Designing a minibinder against an SRPBCC domain protein

An arginine rises from a helix beside an exposed strand of our target, an SRPBCC domain-containing protein from an unclassified Hyphomicrobium. We followed a 74-residue minibinder at this site, and every structure and binding outcome here was predicted, with none measured.

The target sequence: MNAPANLVVKRIISGSPEEVFEAWTQPPLMRQWLAPGENEVVEAHTDVRVGGRFQIRSIAPDRTLHTIDGQYRELAAGRRIVMTWSYSGPVELLCRMETLLEIDFVSAPGGRTALTLVQTQIATQDALEAYRDGWPTCFEKLERSFGAMKNS

The starting binder: MIKGENYEITVEGNEIFIKLKDGRLLLYIFDPEEMRGLYESEEEYEEAKKEVEEILKEEMEEELKEIIEELKNQ

A model of the two together, with the target as the first chain:
């Protein structure tokens, strides 16, 4: 029996839960990391409240536009986000699919965060693989951004 | 590769994949090179690296244990 595809991503991030939560919700910080691979965020908007909407636009090296938008369903500052996550752009296998993200930010030793991202409502195996491949590349950038801030 | 009755574990670079029998995919990321810029000395970096690795390993083991028990009860 085929259950809906679920993706769980876990990583330790070298910033506090409050800092990592802000990196997910504050547009200047989101611009540093919230696009996969070589894509670059060019615009981010957030209305950080339950029911508020957000949008992230990024540009690939081939100049194509990739858009993520959604709505916040739950917000506990420094601890948890639940939000919808929908893609539009040239990657057709991700289009017209509203997924759900649940992100927990748990304090870890050394001023770190144990981050858990759960993505559900991924309707196809191809979409699961695309999100599986994309999230690690985003998290590389996120971790790198904390290193840059500390050394600046 | 490690196989159990209800799971399969593979490692690819900085990523550990756990495929569950019910179709779920768990991905654990340990990328210590990205941490290097946070530390002034090799000793501090190696200590932090070890700490992060242990935290992630413990979380992975605990979660897998809980999921396997869950799958046995289905």
């Amino acid at each position: 029996m085929n259950a809906p595809a679920n993706l769980v991503v876990k990583r330790i991030i070298s910033g506090s839960p409050e800092e990592v939560f802000e990196a997910w919700t504050q547009p200047p910080l989101m611009r540093q990391w919230l696009a996969p691979g070589e894509n670059e965020v060019v615009e981010a908007h957030t209305d950080v409240r339950v029911g508020g909407r957000f949008q992230i636009r990024s540009i690939a090296p081939d100049r194509t536009l990739h858009t993520i938008d959604g709505q916040y369903r739950e917000l506990a500052a420094g601890r948890r986000i639940v939000m919808t996550w929908s893609y539009s752009g040239p990657v057709e296998l991700l289009c017209r699919m509203e997924t759900l993200l649940e992100i927990d930010f748990v304090s870890a030793p050394g001023g770190r965060t144990a981050l858990t991202l759960v993505q559900t409502q991924i309707a196809t195996q191809d979409a699961l693989e695309a999100y599986r491949d994309g999230w690690p590349t985003c998290f590389e950038k996120l971790e790198r951004s904390f290193g840059a801030m500390k050394n600046s | 590769m490690i196989k159990g009755e209800n799971y399969e574990i593979t490692v690819e670079g900085n990523e550990i994949f756990i495929k569950l029998k019910d179709g779920r995919l768990l991905l654990y990321i340990f990328d210590p090179e990205e941490m290097r810029g946070l530390y002034e000395s090799e000793e501090e970096y190696e200590e932090a690296k070890k700490e992060v690795e242990e935290i992630l390993k413990e979380e992975m083991e605990e979660e897998l244990k809980e999921i396997i028990e869950e799958l046995k009860n289905q």

That arginine is Arg132. Initially, the binder's fourth strand paired with the target's Asn6, Val8 and Lys10. The following loop reached the helix bearing Glu140 and Glu143, while the binder's own helix lay against the target's Ile12 and Arg112.

Following E34D+L56F, the binder was predicted to bind far less tightly. Its loop residue Glu34 had formed a salt bridge with the target's Arg144, and its helical Leu56 had rested against Lys10 and Ile12. The variant could not be placed reliably. A shorter acid might miss its partner and a ring might crowd the strand, but the two were not tested apart.

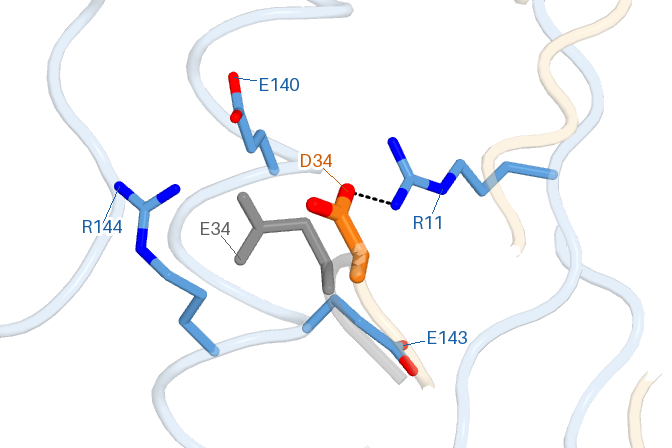
E34D near the target's Arg11, Glu140, Glu143 and Arg144, with the old side chain gray, the new one orange and target residues blue. Here and below, any dashes link polar atoms that lie close in one sampled model; the text goes by what most predictions agree on, which may be fewer bonds.

The computed effect of E15M+D22K+A48L was strongly unfavorable. On the binder's third strand, Glu15 had touched the target's Pro136. Its loop residue Asp22 had no lasting partner, and its helical Ala48 only grazed Arg112. No dependable pose emerged, and these sparse contacts did not explain why.

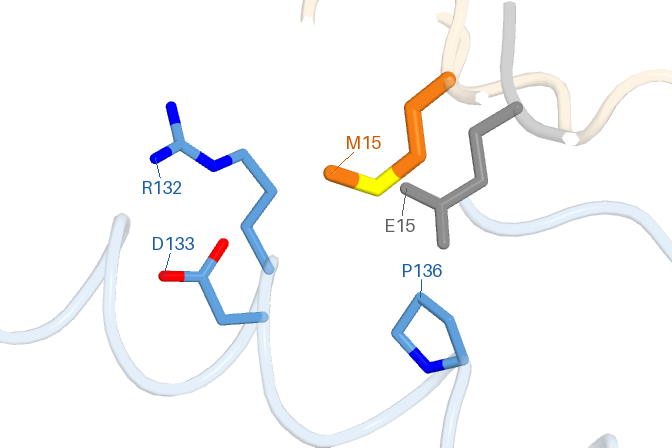
E15M beside the target's Arg132, Asp133 and Pro136.

With L26Y+M35S, predicted binding went up, and this variant became the running best. The binder's strand residue 26 went from brushing the target's Val8 to lying against Asn6, while loop residue 35 settled against Glu143. The binder's Asp31 also traded an unfriendly neighbor, Glu140, for a salt bridge with Arg11. That better charge pairing may have outweighed small packing losses elsewhere, though neither mutation could take sole credit.

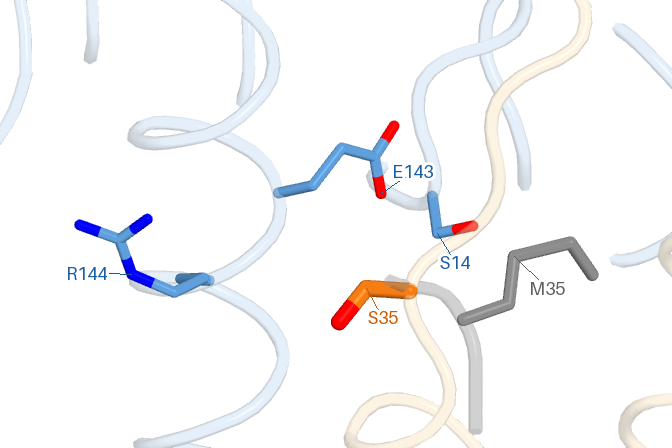
M35S with the target's Ser14, Glu143 and Arg144.

E63S, placed in the running best, shifted predicted binding favorably and was carried forward. The binder's helical Glu63 by then only skimmed the target's Lys10, and serine had no consistent contact. The acid seemed dispensable, but the contacts did not account for the gain.

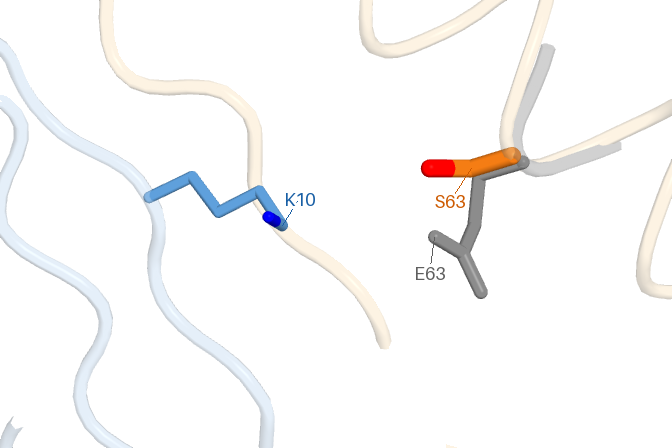
E63S and the target's Lys10.

The verdict on E62K was sharply reduced binding in the prediction. Neither residue at this helix position held a steady target contact, yet the pose moved. The binder's Glu15 lost the salt bridge it now made with Arg132, and its Leu25 lost a hydrogen bond to Asn6. Perhaps the charge reversal acted indirectly, since the target presents several basic residues here.

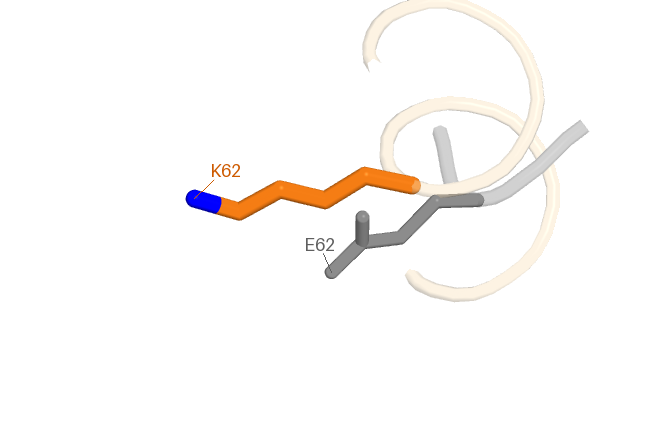
E62K, with no target residue close enough to be drawn.

With E15D+E33R in place, the binder was predicted to fall far short of the running best. Its Asp15 preserved the salt bridge to the target's Arg132. Its loop residue 33 kept a backbone hydrogen bond to Arg11, but now brought a positive charge close to that arginine. Repulsion was a plausible cause, though not isolated, and the binder's Leu25 again lost a bond to Asn6.

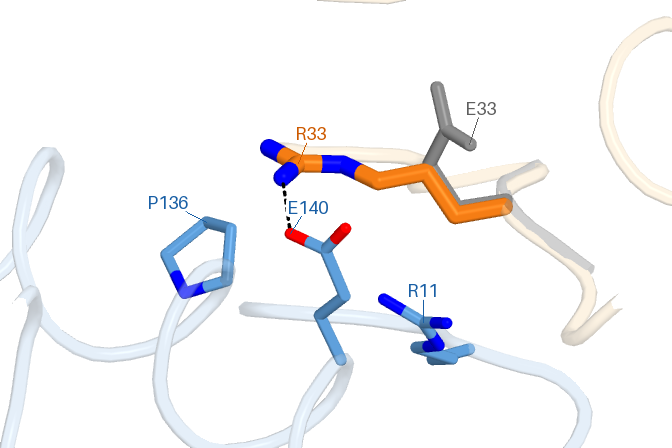
E33R among the target's Arg11, Pro136 and Glu140.

Following Y28F+G37S, the binder was expected to bind about as tightly as the running best, which stayed in place. Either ring at strand position 28 lay against the target's Val8, and either residue at loop position 37 bonded through its backbone to Asn151. Neither contact appeared to depend on the hydroxyl removed or added.

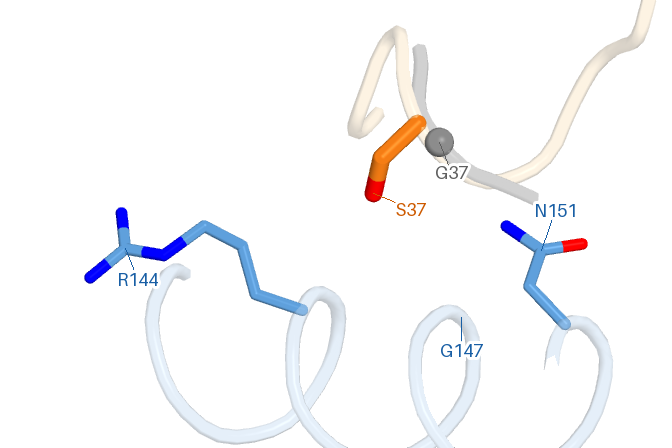
G37S near the target's Arg144, Gly147 and Asn151.

E51K had a strongly unfavorable effect on modelled binding. The binder's helical Glu51 had made a salt bridge with the target's Arg112, and with lysine there the complex had no trustworthy arrangement. This lone mutation probably turned an attraction into a repulsion.

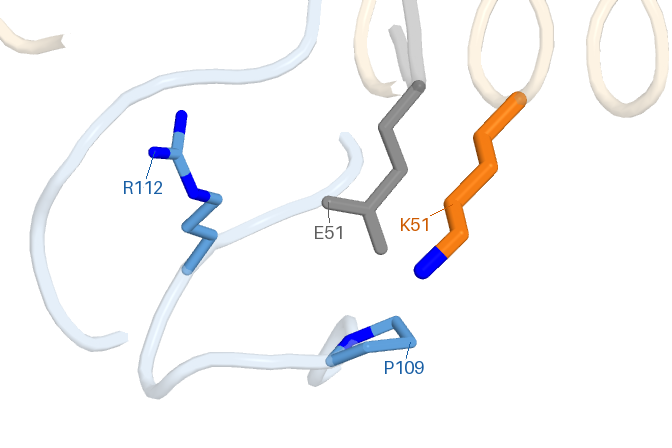
E51K beside the target's Pro109 and Arg112.

With I29V, predicted binding roughly stayed put, and isoleucine was retained. By this stage the binder's strand residue Ile29 paired its backbone with the target's Val8 and Lys10, and its side chain met Leu7, Val9 and Arg132. Valine kept both backbone partners but reached only Val9. A smaller branched side chain apparently sufficed.

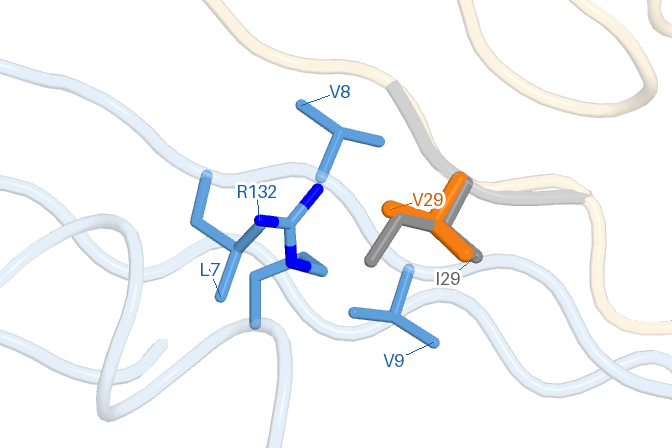
I29V with the target's Leu7, Val8, Val9 and Arg132.

E15V, introduced into the running best, shifted computed binding unfavorably. Valine could not replace the binder's salt bridge to the target's Arg132 and only brushed Pro136. The pose moved, and although the binder's Glu12 picked up Arg132, its Leu25 left Ala5 and Gln125. The acid at 15 likely helped hold the binder in position.

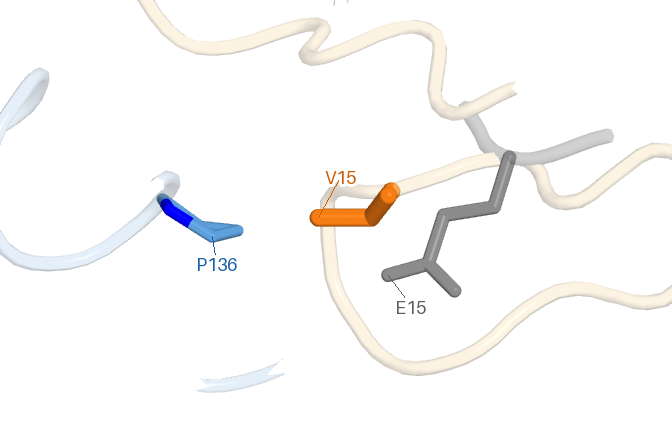
E15V near the target's Pro136, with the old binder laid onto the new pose.

The predicted verdict on R24I+I29Y+Y39L was greatly reduced binding. The binder's strand residue Arg24 had only grazed the target's Ala3 and Pro4, and its loop residue Tyr39 had been similarly marginal at Ser14 and Arg112. Ile29 had been the most engaged, so tyrosine's bulk was a reasonable suspect, but without a reliable pose the blame remained open.

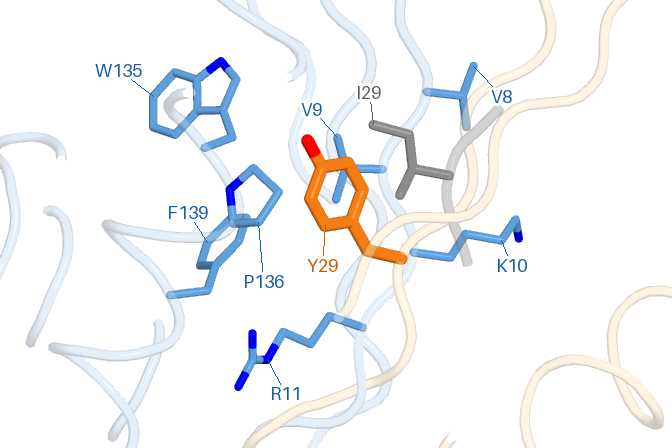
I29Y near the target's Val9, Trp135, Pro136 and Phe139, with the variant laid onto the earlier design's pose.

With E59Y in place, the binder badly underperformed the running best in the prediction. Its helical Glu59 had formed a salt bridge with the target's Lys10, whereas tyrosine made only glancing contact with Lys10 and Ala114. The binder's Leu25 also lost a bond to Asn6. The ring seemed a poor substitute for a complementary charge.

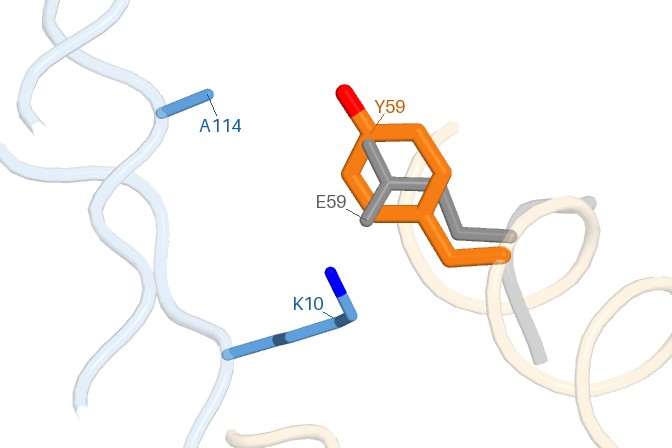
E59Y beside the target's Lys10 and Ala114.

Following I29A, the binder was predicted to bind much less tightly. Alanine gave up the target's Leu7, Val9 and Arg132, along with the backbone pairing to Val8, and sat against Arg11 in a shifted pose. The binder's Glu15 lost its salt bridge too. Where valine had been enough, a methyl group was probably too small to seat the strand.

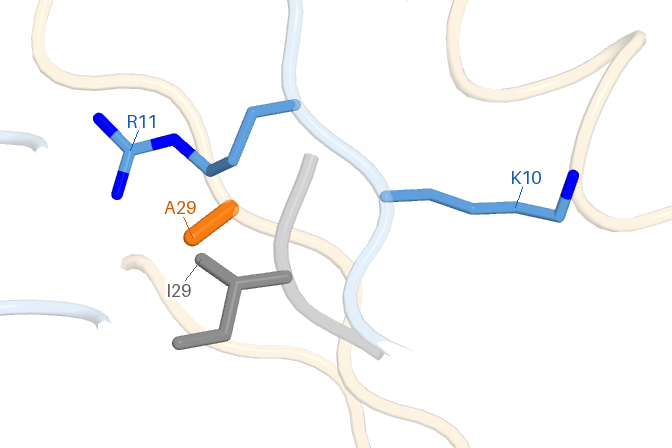
I29A with the target's Lys10 and Arg11, the old binder laid onto the new pose.

The expected effect of L25I+I29F+L38F was heavily unfavorable. On the binder's strand, Ile25 lost leucine's contacts with the target's Ala5, Gln125 and Leu128, and Phe29 kept its backbone bonds but moved its side chain to Pro136. In the loop, Leu38 had nestled against Ser14, Phe146 and Gly147, while phenylalanine merely skimmed Lys150. The rings may have fitted poorly, but all three mutations shed contacts.

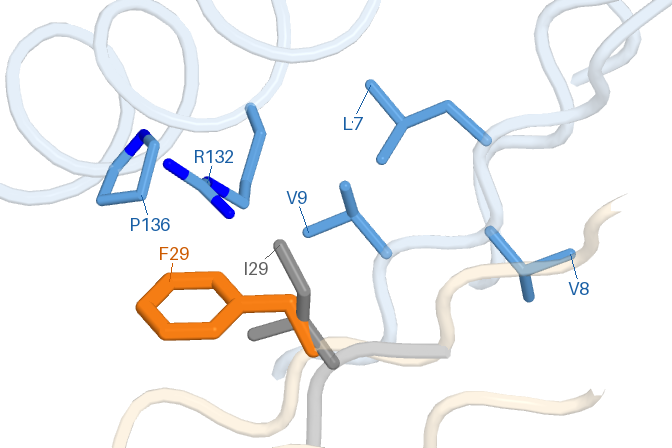
I29F among the target's Leu7, Val8, Val9, Arg132 and Pro136.

With L25I+E33Y+E34V, modelled binding went up, giving a new running best. The binder's Ile25 again lost side-chain contacts while staying bonded to the target's Asn6, so it was unlikely to explain the previous loss alone. In the loop, Tyr33 kept the backbone bond to Arg11 and spread against Arg11, Glu140 and Glu143. Val34 gave up a hydrogen bond to Ser14 but removed a negative charge near Glu143. Added packing or relieved repulsion could each have helped.

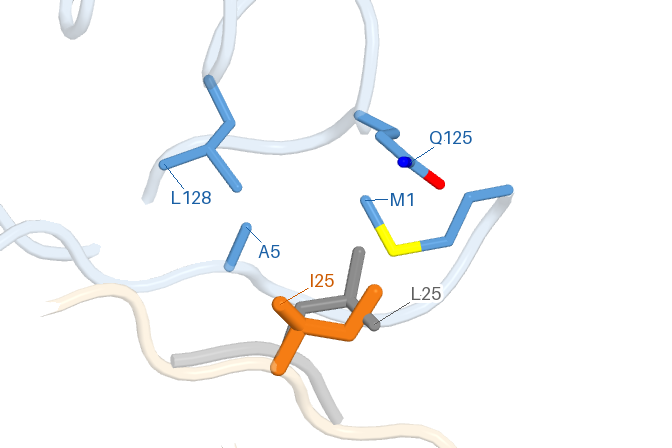
L25I with the target's Met1, Ala5, Gln125 and Leu128.

Y33N left predicted binding about where it was, and tyrosine stayed. Asparagine lost the ring's contacts but preserved the backbone bond to the target's Arg11. The ring therefore seemed inessential, which made removing acids from the binder's loop a more plausible source of the preceding gain.

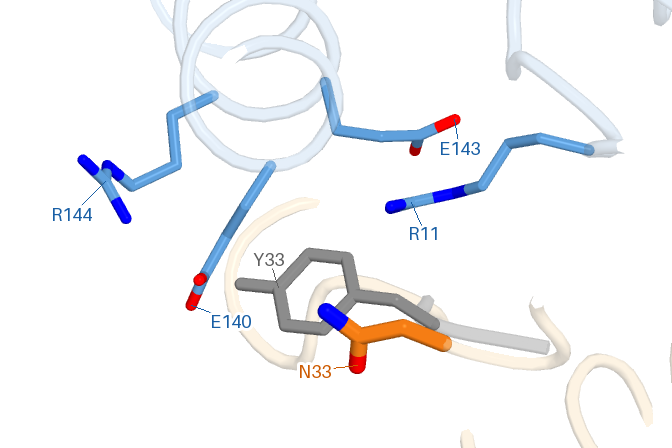
Y33N near the target's Arg11, Glu140, Glu143 and Arg144.

The best design overall carried L25I+L26Y+E33Y+E34V+M35S+E63S. It was predicted to bind far better than the starting binder, with a confidently modelled interface.

Its sequence: MIKGENYEITVEGNEIFIKLKDGRIYLYIFDPYVSRGLYESEEEYEEAKKEVEEILKEEMEESLKEIIEELKNQ

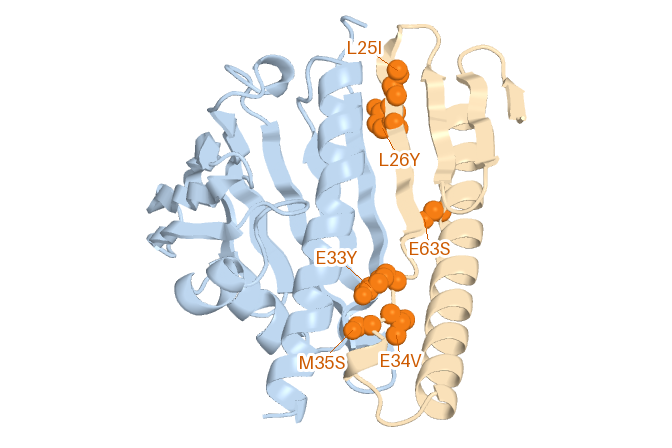
The whole final complex, with the target pale blue, the binder pale orange and side chains that differ from the start as orange spheres.

So what did this target want? The predictions favored a binder strand, residues 25 to 31, paired with the target's Asn6, Val8 and Lys10. Along it, Leu27 lay against the target's Leu7, Leu128 and Arg132, position 28 accepted either tyrosine or phenylalanine, and position 29 suited isoleucine or valine. Alanine at 29 fared badly, as did aromatic rings, though those came only with other mutations.

Around that strand, the predictions favored binder acids facing the target's basic residues: Glu15 for Arg132, Asp31 for Arg11, Glu51 for Arg112 and Glu59 for Lys10. Neutral residues at 33 and 34 appeared to suit the target's acidic helix. The binder's Leu38 covered Phe146 and Gly147, while its aliphatic Val52, Ile55 and Leu56 covered Ile12. The changes to avoid, by these predictions, were removing the acids at 15, 51 or 59, putting lysine at 62, and probably placing a positive charge at 33.